The target was a thioesterase domain-containing protein from Lactobacillaceae.

Target sequence: MNILENFGIKIQHLDPQKTEITMAVTDRTKQPYGLLHGGMNSVLAETAASLAANAYLPEEKVAVGVNIETHHLKAVTGGELSAQATPLHLGQRLMVYQVAIHLVGNPELTSMSTVTLTAQPAPK

Starting nanobody, numbered sequentially along the chain: QLQLVESGGGLVQAGGSLRLSCTASGSLSSTGWFRQGPGKEREFVAVIMGRGRNKYYVDSVKGRFTISRDNAKNTLYLQMNSLKSEDTAVYYCAARRDSEGGKQYWGKGTRVTVSS

Predicted complex (target, then binder):
Amino acid sequence: MNILENFGIKIQHLDPQKTEITMAVTDRTKQPYGLLHGGMNSVLAETAASLAANAYLPEEKVAVGVNIETHHLKAVTGGELSAQATPLHLGQRLMVYQVAIHLVGNPELTSMSTVTLTAQPAPK
Amino acid sequence: QLQLVESGGGLVQAGGSLRLSCTASGSLSSTGWFRQGPGKEREFVAVIMGRGRNKYYVDSVKGRFTISRDNAKNTLYLQMNSLKSEDTAVYYCAARRDSEGGKQYWGKGTRVTVSS
Repeated sequence: MNILENFGIKIQHLDPQKTEITMAVTDRTKQPYGLLHGGMNSVLAETAASLAANAYLPEEKVAVGVNIETHHLKAVTGGELSAQATPLHLGQRLMVYQVAIHLVGNPELTSMSTVTLTAQPAPK
Repeated sequence: QLQLVESGGGLVQAGGSLRLSCTASGSLSSTGWFRQGPGKEREFVAVIMGRGRNKYYVDSVKGRFTISRDNAKNTLYLQMNSLKSEDTAVYYCAARRDSEGGKQYWGKGTRVTVSS
């Protein structure tokens, strides 16, 4: 079972110029005191960016994560999160995405990330 | 200069099936289907990438639609089962070309109408 299935991540749009995924905030994603685990912001951000980057690359290449920087801007206790990846840079070797996260129905950011990926040969 | 030609649209009763095809004039990279319903913006339906190993769907069609590709024929397919009236739309093939920096090309669309 992959990370999308394990966390109930749904794809709303998938394109190199814009990728949106959503995830419900459940007990599986929270810390014991009822707040979303901050690491879930990074998981969503890297997932959205990786999907977008792989849609951009030629089929002989795959995107591999190099770096992620995540800002946790607001505490989250429930609802559904939307993560939207848009490119800052798309090259032959490096791809950089900005990923904005907010609660569905509320445009205020709950997290913002920058994700750097590199192109590597695809597995056969 | 990549040309994409969709076919297979038509009128079908709810619960029915259709198979859409999209034939490309050249080799493909990331390819997918989008649709535009009456009075709505164009929305993502499905994409196939990684030489056919990776398939992704919008949640509303998951389990009902299957994307596939025949690389030898440069042809993309969308098998649509258990059709609902909400699936009524013009369906567009989209493809990126490996040799042109990932430029995205669109077909002219094929109409699918699902009647109750």

All complexes described here were modelled, so both structures and binding outcomes are predictions rather than measurements.

## Step 1: Arg96 and Gln104

The binder was mutated from Arg96 to Glu and Gln104 to Tyr. Arg96 had rested against target Pro16, while Gln104 had only grazed target Asp15. Relative to the starting design, which served as the first template, the pair greatly weakened the predicted association.

The variant could not be placed reliably on the target and was dropped. Reversing a charge near the target's acidic Asp15 may have been unfavorable, although the two mutations' effects were not separated.

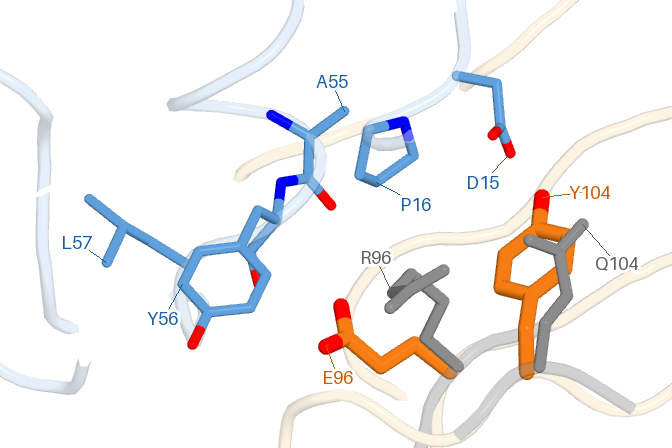
Arg96 to Glu and Gln104 to Tyr on the template's pose, with old side chains gray, new ones orange and target residues, including Asp15 and Pro16, blue. In every panel, a dashed line is a polar contact in that particular model; the text goes by what most predictions agree on, which may be fewer bonds.

## Step 2: Gly50 and Tyr56

Gly50 to Leu was paired with Tyr56 to Phe. The glycine had brushed target Glu59, and the binder's tyrosine had lain on a hydrophobic patch of target Leu4, Ile11, Leu14 and Leu51. The pair was worth a look because it impaired predicted binding, leaving the template unchanged.

Phe56 still covered the patch, Leu50 reached target Val62, and binder Arg53 gained a hydrogen bond to the backbone of target Lys124. These contacts did not explain the decline; losing the tyrosine's hydroxyl or the glycine's backbone freedom may have mattered.

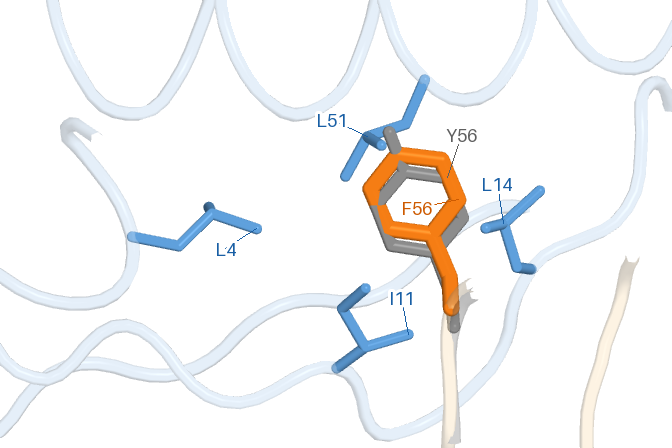
Binder Tyr56 to Phe beside target Leu4, Ile11, Leu14 and Leu51.

## Step 3: Gly101

Gly101 to Leu added a side chain where the binder had scarcely met the target's own Tyr56. With the leucine in place, the binder outperformed the template in the prediction and replaced it.

Leu101 settled against target Tyr56, Pro58 and Gln92. Nearby, binder Asp98 gained contact with target Pro58 and a hydrogen bond to the backbone of target Glu59. Binder Asp59 also formed a backbone hydrogen bond with target Ile11, although binder Val47 left target Leu14. The leucine probably helped by covering the tyrosine and proline rings, which glycine could not do, and may have steadied its loop.

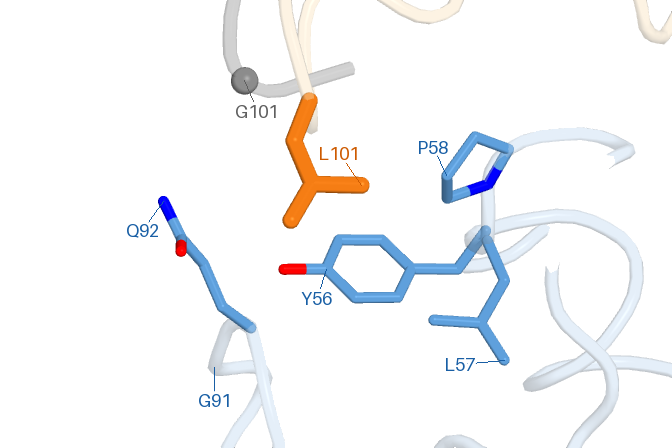
Gly101 to Leu beside target Tyr56, Leu57, Pro58 and Gln92.

## Step 4: Ser29 and Arg53

The next mutations were Ser29 to Tyr and Arg53 to Gly. Ser29 had lightly touched target Glu59, and Arg53 had hydrogen-bonded to the backbone of target Pro123. In the model, the pair appeared to leave the nanobody far worse at binding, and it was discarded.

No dependable pose emerged. Crowding by the tyrosine or loss of the arginine's bond could have contributed, but neither was tested alone.

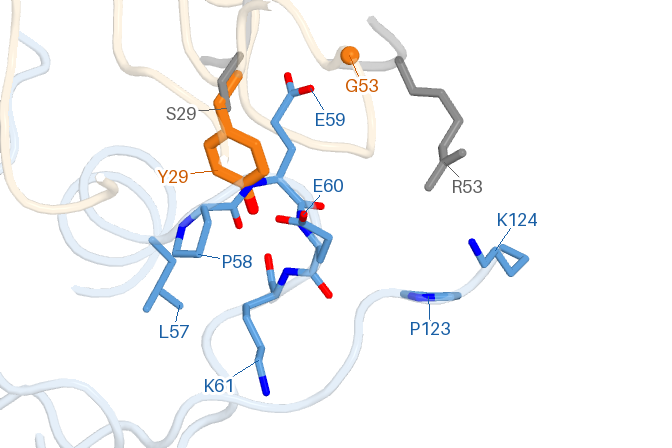
Ser29 to Tyr and Arg53 to Gly on the template's pose, near target Glu59, Pro123 and Lys124.

## Step 5: Tyr56 and Arg96

Binder Tyr56 to Val came with Arg96 to Leu. The tyrosine had covered the hydrophobic patch, while the arginine had touched target Pro16 and hydrogen-bonded to the backbone of target Ala55. With the template as the baseline, the mutations sharply lowered predicted affinity, and neither was kept.

The complex was too uncertain for contacts to be read. Valine has much less reach than tyrosine, and a leucine side chain cannot donate a hydrogen bond, so two attachment points may have weakened together.

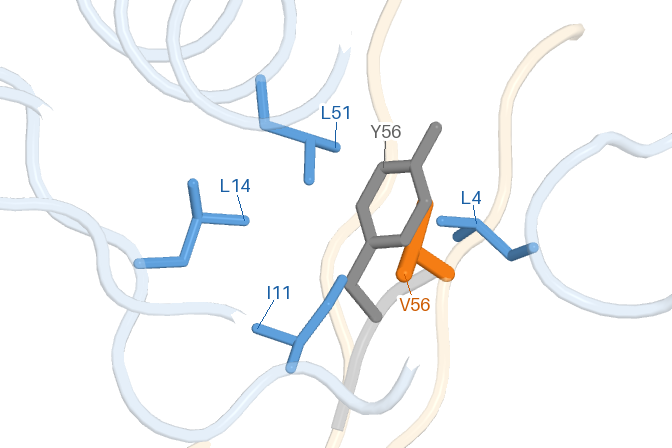
Binder Tyr56 to Val with target Leu4, Ile11, Leu14 and Leu51.

## Step 6: Met49 and Tyr56

This step combined Met49 to Gln with Tyr56 to Met. Met49 had leaned on target Asn54 and Ala55, and binder Tyr56 on the hydrophobic patch. Relative to the template, the combination greatly weakened the modelled association and was set aside.

Gln49 traded that packing for a hydrogen bond to the backbone of target Asn54. Met56 retained target Ile11, Leu14 and Leu51 but missed Leu4. The new polar bond was probably poor compensation for reduced nonpolar coverage.

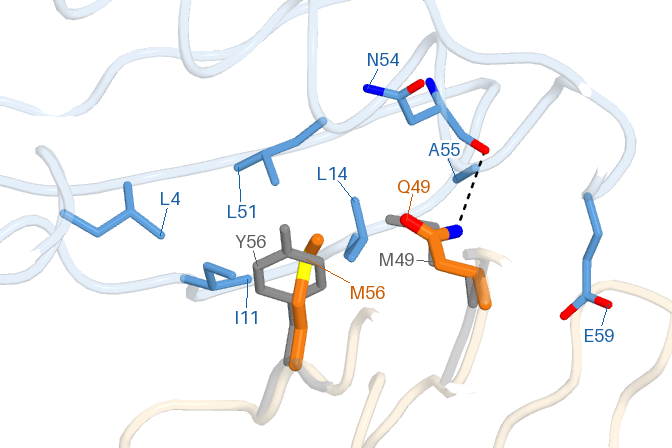
Met49 to Gln and Tyr56 to Met near target Ile11, Leu14, Leu51, Asn54 and Ala55.

## Step 7: Tyr56 and Arg96

Binder Tyr56 to Val returned, now with Arg96 to Ser, again replacing the ring on the hydrophobic patch and the arginine that met target Pro16 and Ala55. The pair deserved attention because it severely impaired computed binding, and the template was retained.

The model found no trustworthy arrangement. Small, polar serine and nonpolar leucine had now given similar results at position 96, which could reflect the shared valine, the missing arginine or both.

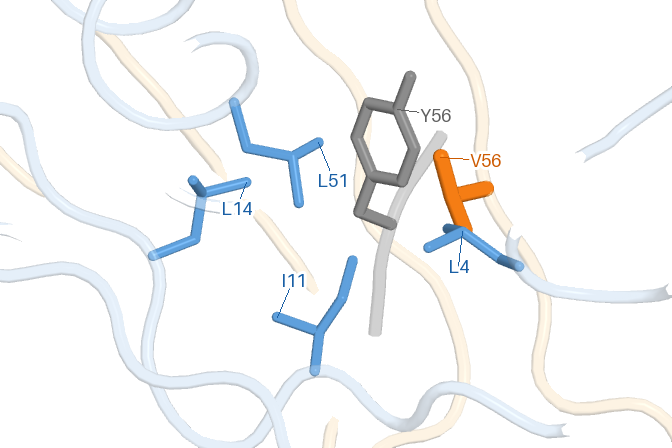
Binder Tyr56 to Val among target Leu4, Ile11, Leu14 and Leu51.

## Step 8: Gly50 and Arg96

Gly50 to Tyr accompanied Arg96 to Gln. Gly50 had skimmed target Glu59, while Arg96 had engaged target Pro16 and the Ala55 backbone. With both mutations in place, the binder was predicted to underperform the template by a wide margin and went no further.

Despite its size, Tyr50 only grazed target Glu59 and Val62. Gln96 hydrogen-bonded to the backbone of target Tyr56 but lacked the arginine's contacts, and binder Asp98 lost its bond to target Glu59. The variant seemed to have given up useful interactions for bulk that buried little.

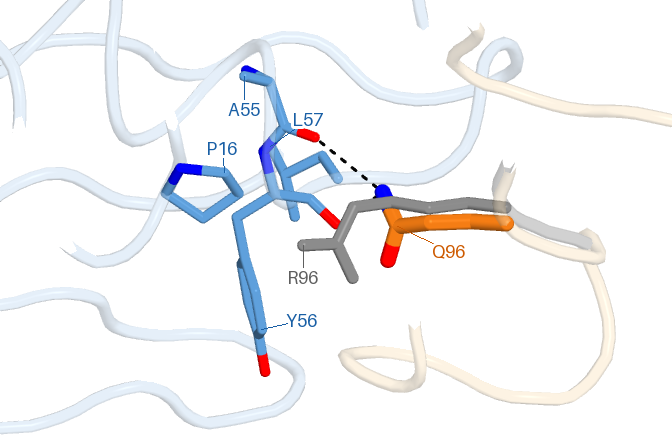
Arg96 to Gln beside target Pro16, Ala55, Tyr56 and Leu57.

## Step 9: Ser29 and Leu101

Ser29 to Lys was tried with Leu101 to Asn. The serine had been in faint contact with target Glu59, and the leucine had covered target Tyr56, Pro58 and Gln92. In the model, these mutations appeared to make the nanobody a poorer binder, so they were not adopted.

Lys29 hardly engaged target Glu59 despite its opposite charge, and Asn101 merely brushed target Tyr56. Binder Arg96 gained a salt bridge to target Asp15, but binder Asp98 lost its hydrogen bond. Asparagine is close to leucine in size, suggesting that nonpolar character mattered at position 101.

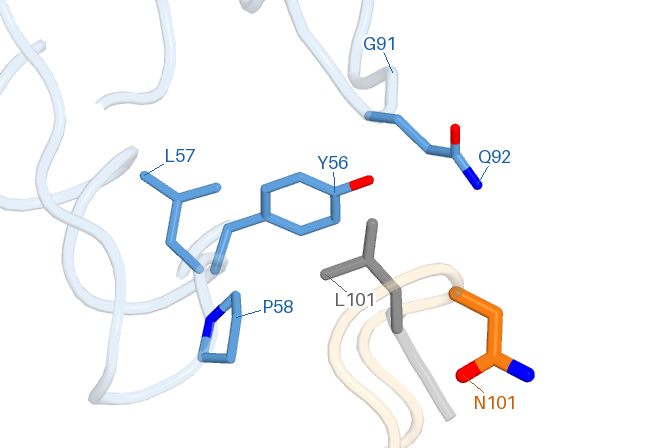
Leu101 to Asn beside target Tyr56, Pro58 and Gln92.

## Step 10: Arg51

Arg51 to Ala was made alone. The arginine had hydrogen-bonded through its backbone to target Glu59 and had also bonded to the backbone of target Pro123, while lying near the like-charged target Lys124. Against the template baseline, the mutation lowered expected affinity and was rejected.

Ala51 kept only the bond to Glu59. The long side chain's hold on the target's C-terminal tail was apparently worth more than any relief from charge repulsion.

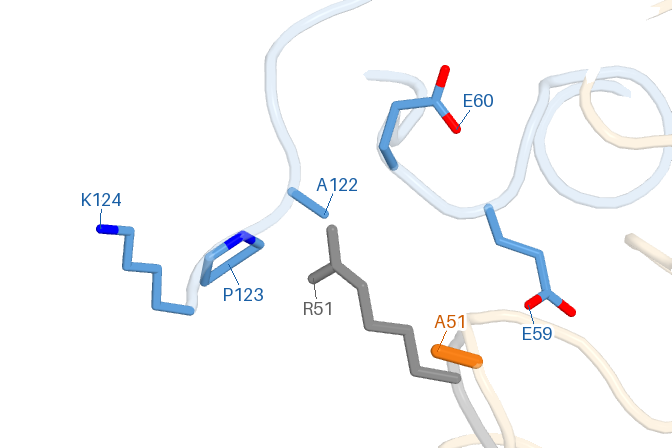
Arg51 to Ala near target Glu59, Pro123 and Lys124.

## Step 11: Ser29 and Leu101

Ser29 to Asn was combined with Leu101 to Asn, altering the light touch on target Glu59 and the packing against target Tyr56, Pro58 and Gln92. Compared with the template, which stayed in use, the pair weakened the predicted association.

Asn29 sat more closely against Glu59, but Asn101 found no lasting partner. Binder Arg96 lost its bond to target Ala55, and binder Asp98 lost its hold on target Pro58 and Glu59. As in step 9, removing the leucine probably loosened the surrounding loop.

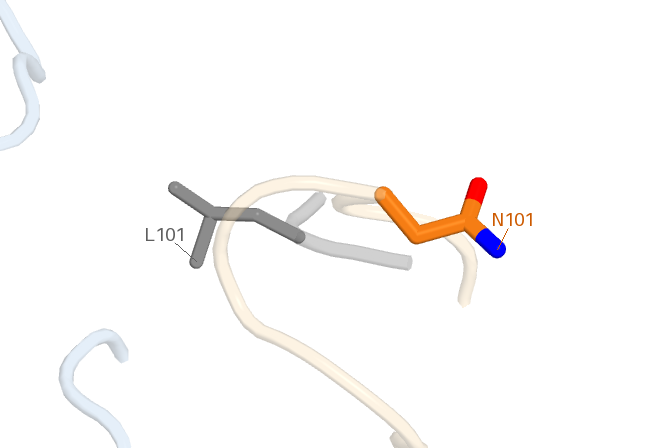
Leu101 to Asn, with the template overlaid on the variant's pose.

## Step 12: Leu28 and Thr31

The binder next received Leu28 to Met and Thr31 to Ser. Leu28 had only just reached target Glu59, and Thr31 had made no consistent target contact. The pair merited a look because it improved predicted binding, and this variant became the template.

Neither new residue engaged the target more than before, but their neighbors did. Binder Ser29 now pressed against target Glu59, and binder Ser30 rested on target Ala55 and hydrogen-bonded to its backbone, while binder Arg96 lost its own bond there. The benefit was probably indirect, through a shift in the loop, and could not be assigned to either mutation.

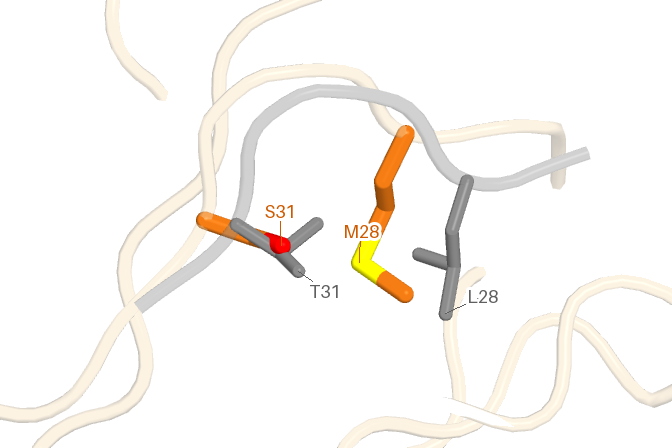
Leu28 to Met and Thr31 to Ser in the binder.

## Step 13: Ser30 and Arg53

Ser30 to Phe was paired with Arg53 to Gly. Ser30 had touched and hydrogen-bonded to target Ala55, and Arg53 had bonded to the backbones of target Pro123 and Lys124. Carrying both mutations, the binder outperformed the template in the model and took its place.

Phe30 spanned target Pro16 and Ala55, whereas Gly53 had no stable contact. Binder Met49 reached target Leu51, and binder Arg51 lay against target Ala122, its bond with target Glu59 now running backbone to backbone. Binder Tyr56 lost target Leu4. Burying an aromatic ring plausibly outweighed the lost hydrogen bonds, although the glycine may also have helped Arg51 settle. Its acceptance here cast suspicion on Tyr29 in step 4, albeit on a different template.

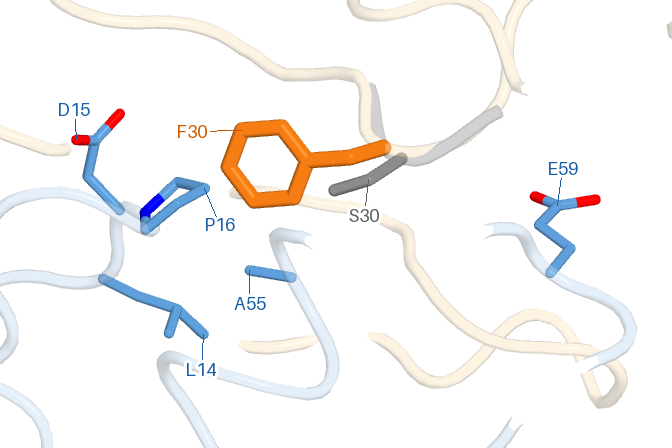
Ser30 to Phe beside target Leu14, Pro16 and Ala55.

## Step 14: Phe30 and Tyr56

Phe30 to Arg came with Tyr56 to Thr. Phe30 had bridged target Pro16 and Ala55, and binder Tyr56 had covered target Ile11, Leu14 and Leu51. As modelled, the pair appeared to leave the nanobody much less able to bind, and it was abandoned.

Its position on the target was uncertain. A charged side chain and a short polar one were probably ill suited to the nonpolar surfaces the two rings had occupied.

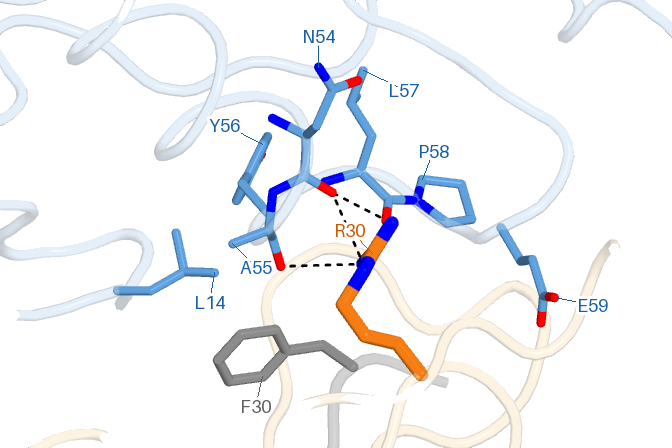
Phe30 to Arg near target Leu14, Asn54, Ala55 and Glu59.

## Step 15: Gly50 and Leu101

Gly50 to Tyr was joined by Leu101 to Val. Gly50 had grazed target Glu59, and Leu101 had nestled among target Tyr56, Leu57, Pro58 and Gln92. With the template as the reference, the pair greatly lowered computed affinity and was not carried forward.

Tyr50 added no substantial contact, and Val101 held only target Tyr56. Binder Arg51 and Asp98 lost their hydrogen bonds to target Glu59, and Asp98 also left target Pro58. Valine, though nonpolar, seemed too short for this site, while the tyrosine may have disturbed the adjacent Arg51.

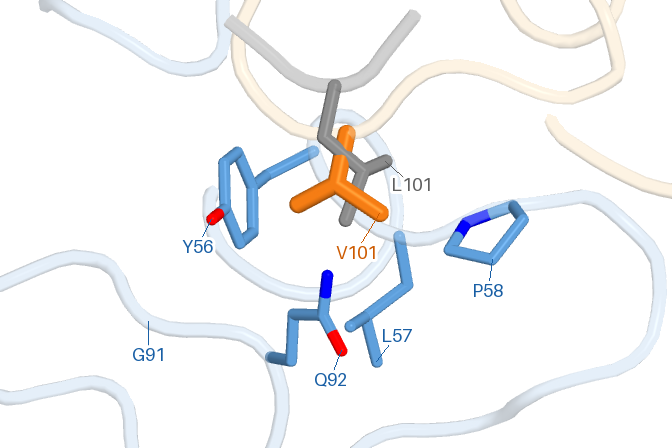
Leu101 to Val beside target Tyr56, Leu57, Pro58 and Gln92.

## Step 16: Tyr56 and Arg96

Binder Tyr56 to Ile was tested with Arg96 to Phe. The tyrosine had lain over target Ile11, Leu14 and Leu51, and the arginine against target Pro16. Relative to the template, the mutations severely weakened the predicted association, and both were dropped.

No reliable pose was available to explain this. Both replacements were hydrophobic, so greasiness alone was apparently no substitute for the tyrosine's shape, the arginine's polar tip or both.

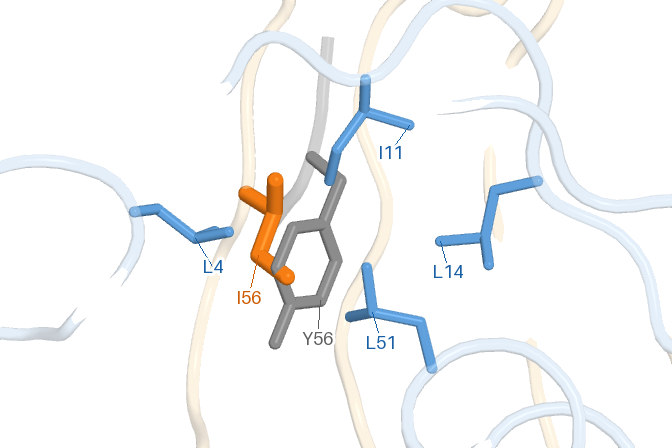
Binder Tyr56 to Ile with target Leu4, Ile11, Leu14 and Leu51.

## Step 17: Phe30 and Tyr56

Phe30 to Ile and Tyr56 to Arg replaced the binder's ring on target Pro16 and Ala55 and its ring on the hydrophobic patch. The combination was instructive because it greatly impaired modelled binding, and the template stood.

The binder could not be positioned with confidence. Placing a charge against the target's leucines and isoleucine was likely costly, though the loss of Phe30 may have contributed too.

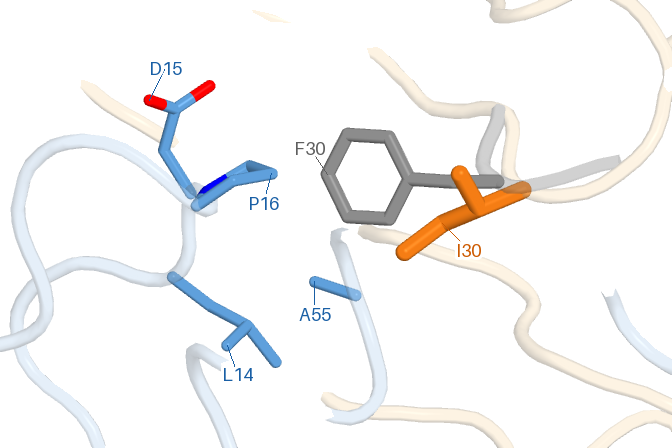
Phe30 to Ile on the template's pose, near target Leu14, Asp15, Pro16 and Ala55.

## Step 18: Arg51

Arg51 to Ala was repeated on the newer template. Here the arginine had shared a backbone hydrogen bond with target Glu59, formed a salt bridge with target Glu60 and rested on target Ala122. With alanine in place, the binder was predicted to underperform the template, so the arginine stayed.

Ala51 made only glancing contact with target Glu59, Lys61 and Ala122. The arginine's partners differed from those in step 10, but both results suggested that its length and polar tip were useful.

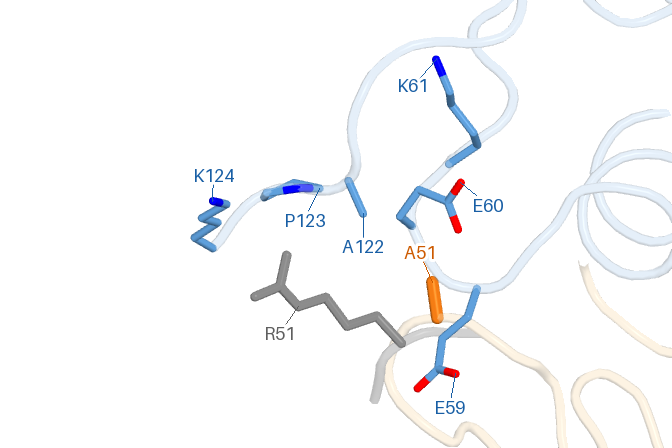
Arg51 to Ala near target Glu59, Glu60, Lys61 and Ala122.

## Step 19: Gln104

Gln104 to Tyr was made on its own, at a residue that had hydrogen-bonded to target Asp15. In the model, the mutation appeared to leave the nanobody worse at binding, and it was not retained.

Tyr104 lost that bond and leaned on target Pro16. Binder Arg96 left the proline and instead hydrogen-bonded to the backbones of target Ala55, Tyr56 and Leu57. The ring may have displaced the arginine, whose new bonds apparently did not repay the losses.

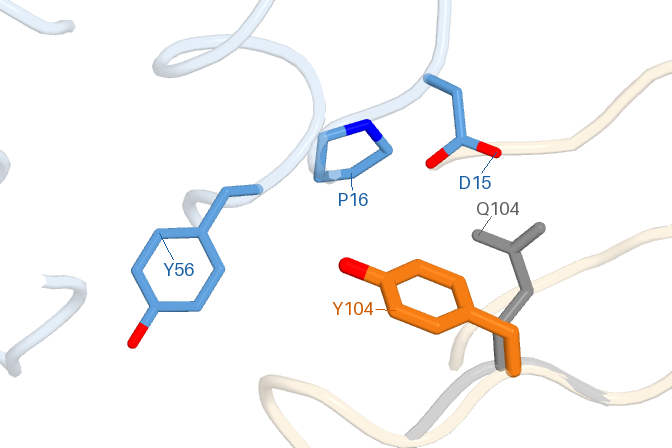
Gln104 to Tyr beside target Asp15, Pro16 and Tyr56.

## The resulting design

The best design was the template from step 13, carrying Leu28 to Met, Ser30 to Phe, Thr31 to Ser, Arg53 to Gly and Gly101 to Leu. It was predicted to bind far better than the starting nanobody, and its interface was modelled with confidence.

Final sequence: QLQLVESGGGLVQAGGSLRLSCTASGSMSFSGWFRQGPGKEREFVAVIMGRGGNKYYVDSVKGRFTISRDNAKNTLYLQMNSLKSEDTAVYYCAARRDSELGKQYWGKGTRVTVSS

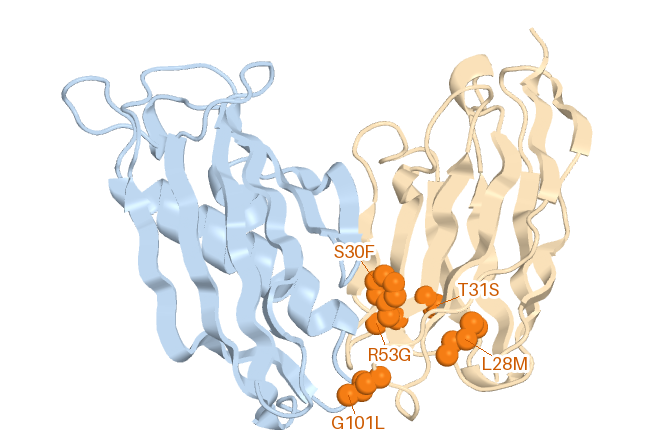
The whole final complex, with the target pale blue, the binder pale orange and the mutated side chains as orange spheres.

Against this target, the predictions favored broad nonpolar coverage. Binder Tyr56, supported by Phe44, Val47 and Met49, covered the patch around target Ile11, Leu14 and Leu51, while binder Phe34 met target His13. An aromatic ring at binder position 30 suited target Pro16 and Ala55. A nonpolar side chain with leucine's reach at position 101 suited target Tyr56 and Pro58, and gave the only gain traced to a single mutation.

Around these contacts, the predictions favored keeping the binder's long, charged Arg51 near target Glu60 and its hydrogen-bonding Gln104 near target Asp15. The modelled interface also held salt bridges from binder Asp59 to target Lys10 and from binder Arg69 to target Glu59, though neither was probed.

The predictions disfavored shorter or polar replacements for Leu101, bulk at Gly50, and every replacement tried for binder Tyr56 or Arg96. Those mutations always came in pairs, so their individual costs remained uncertain.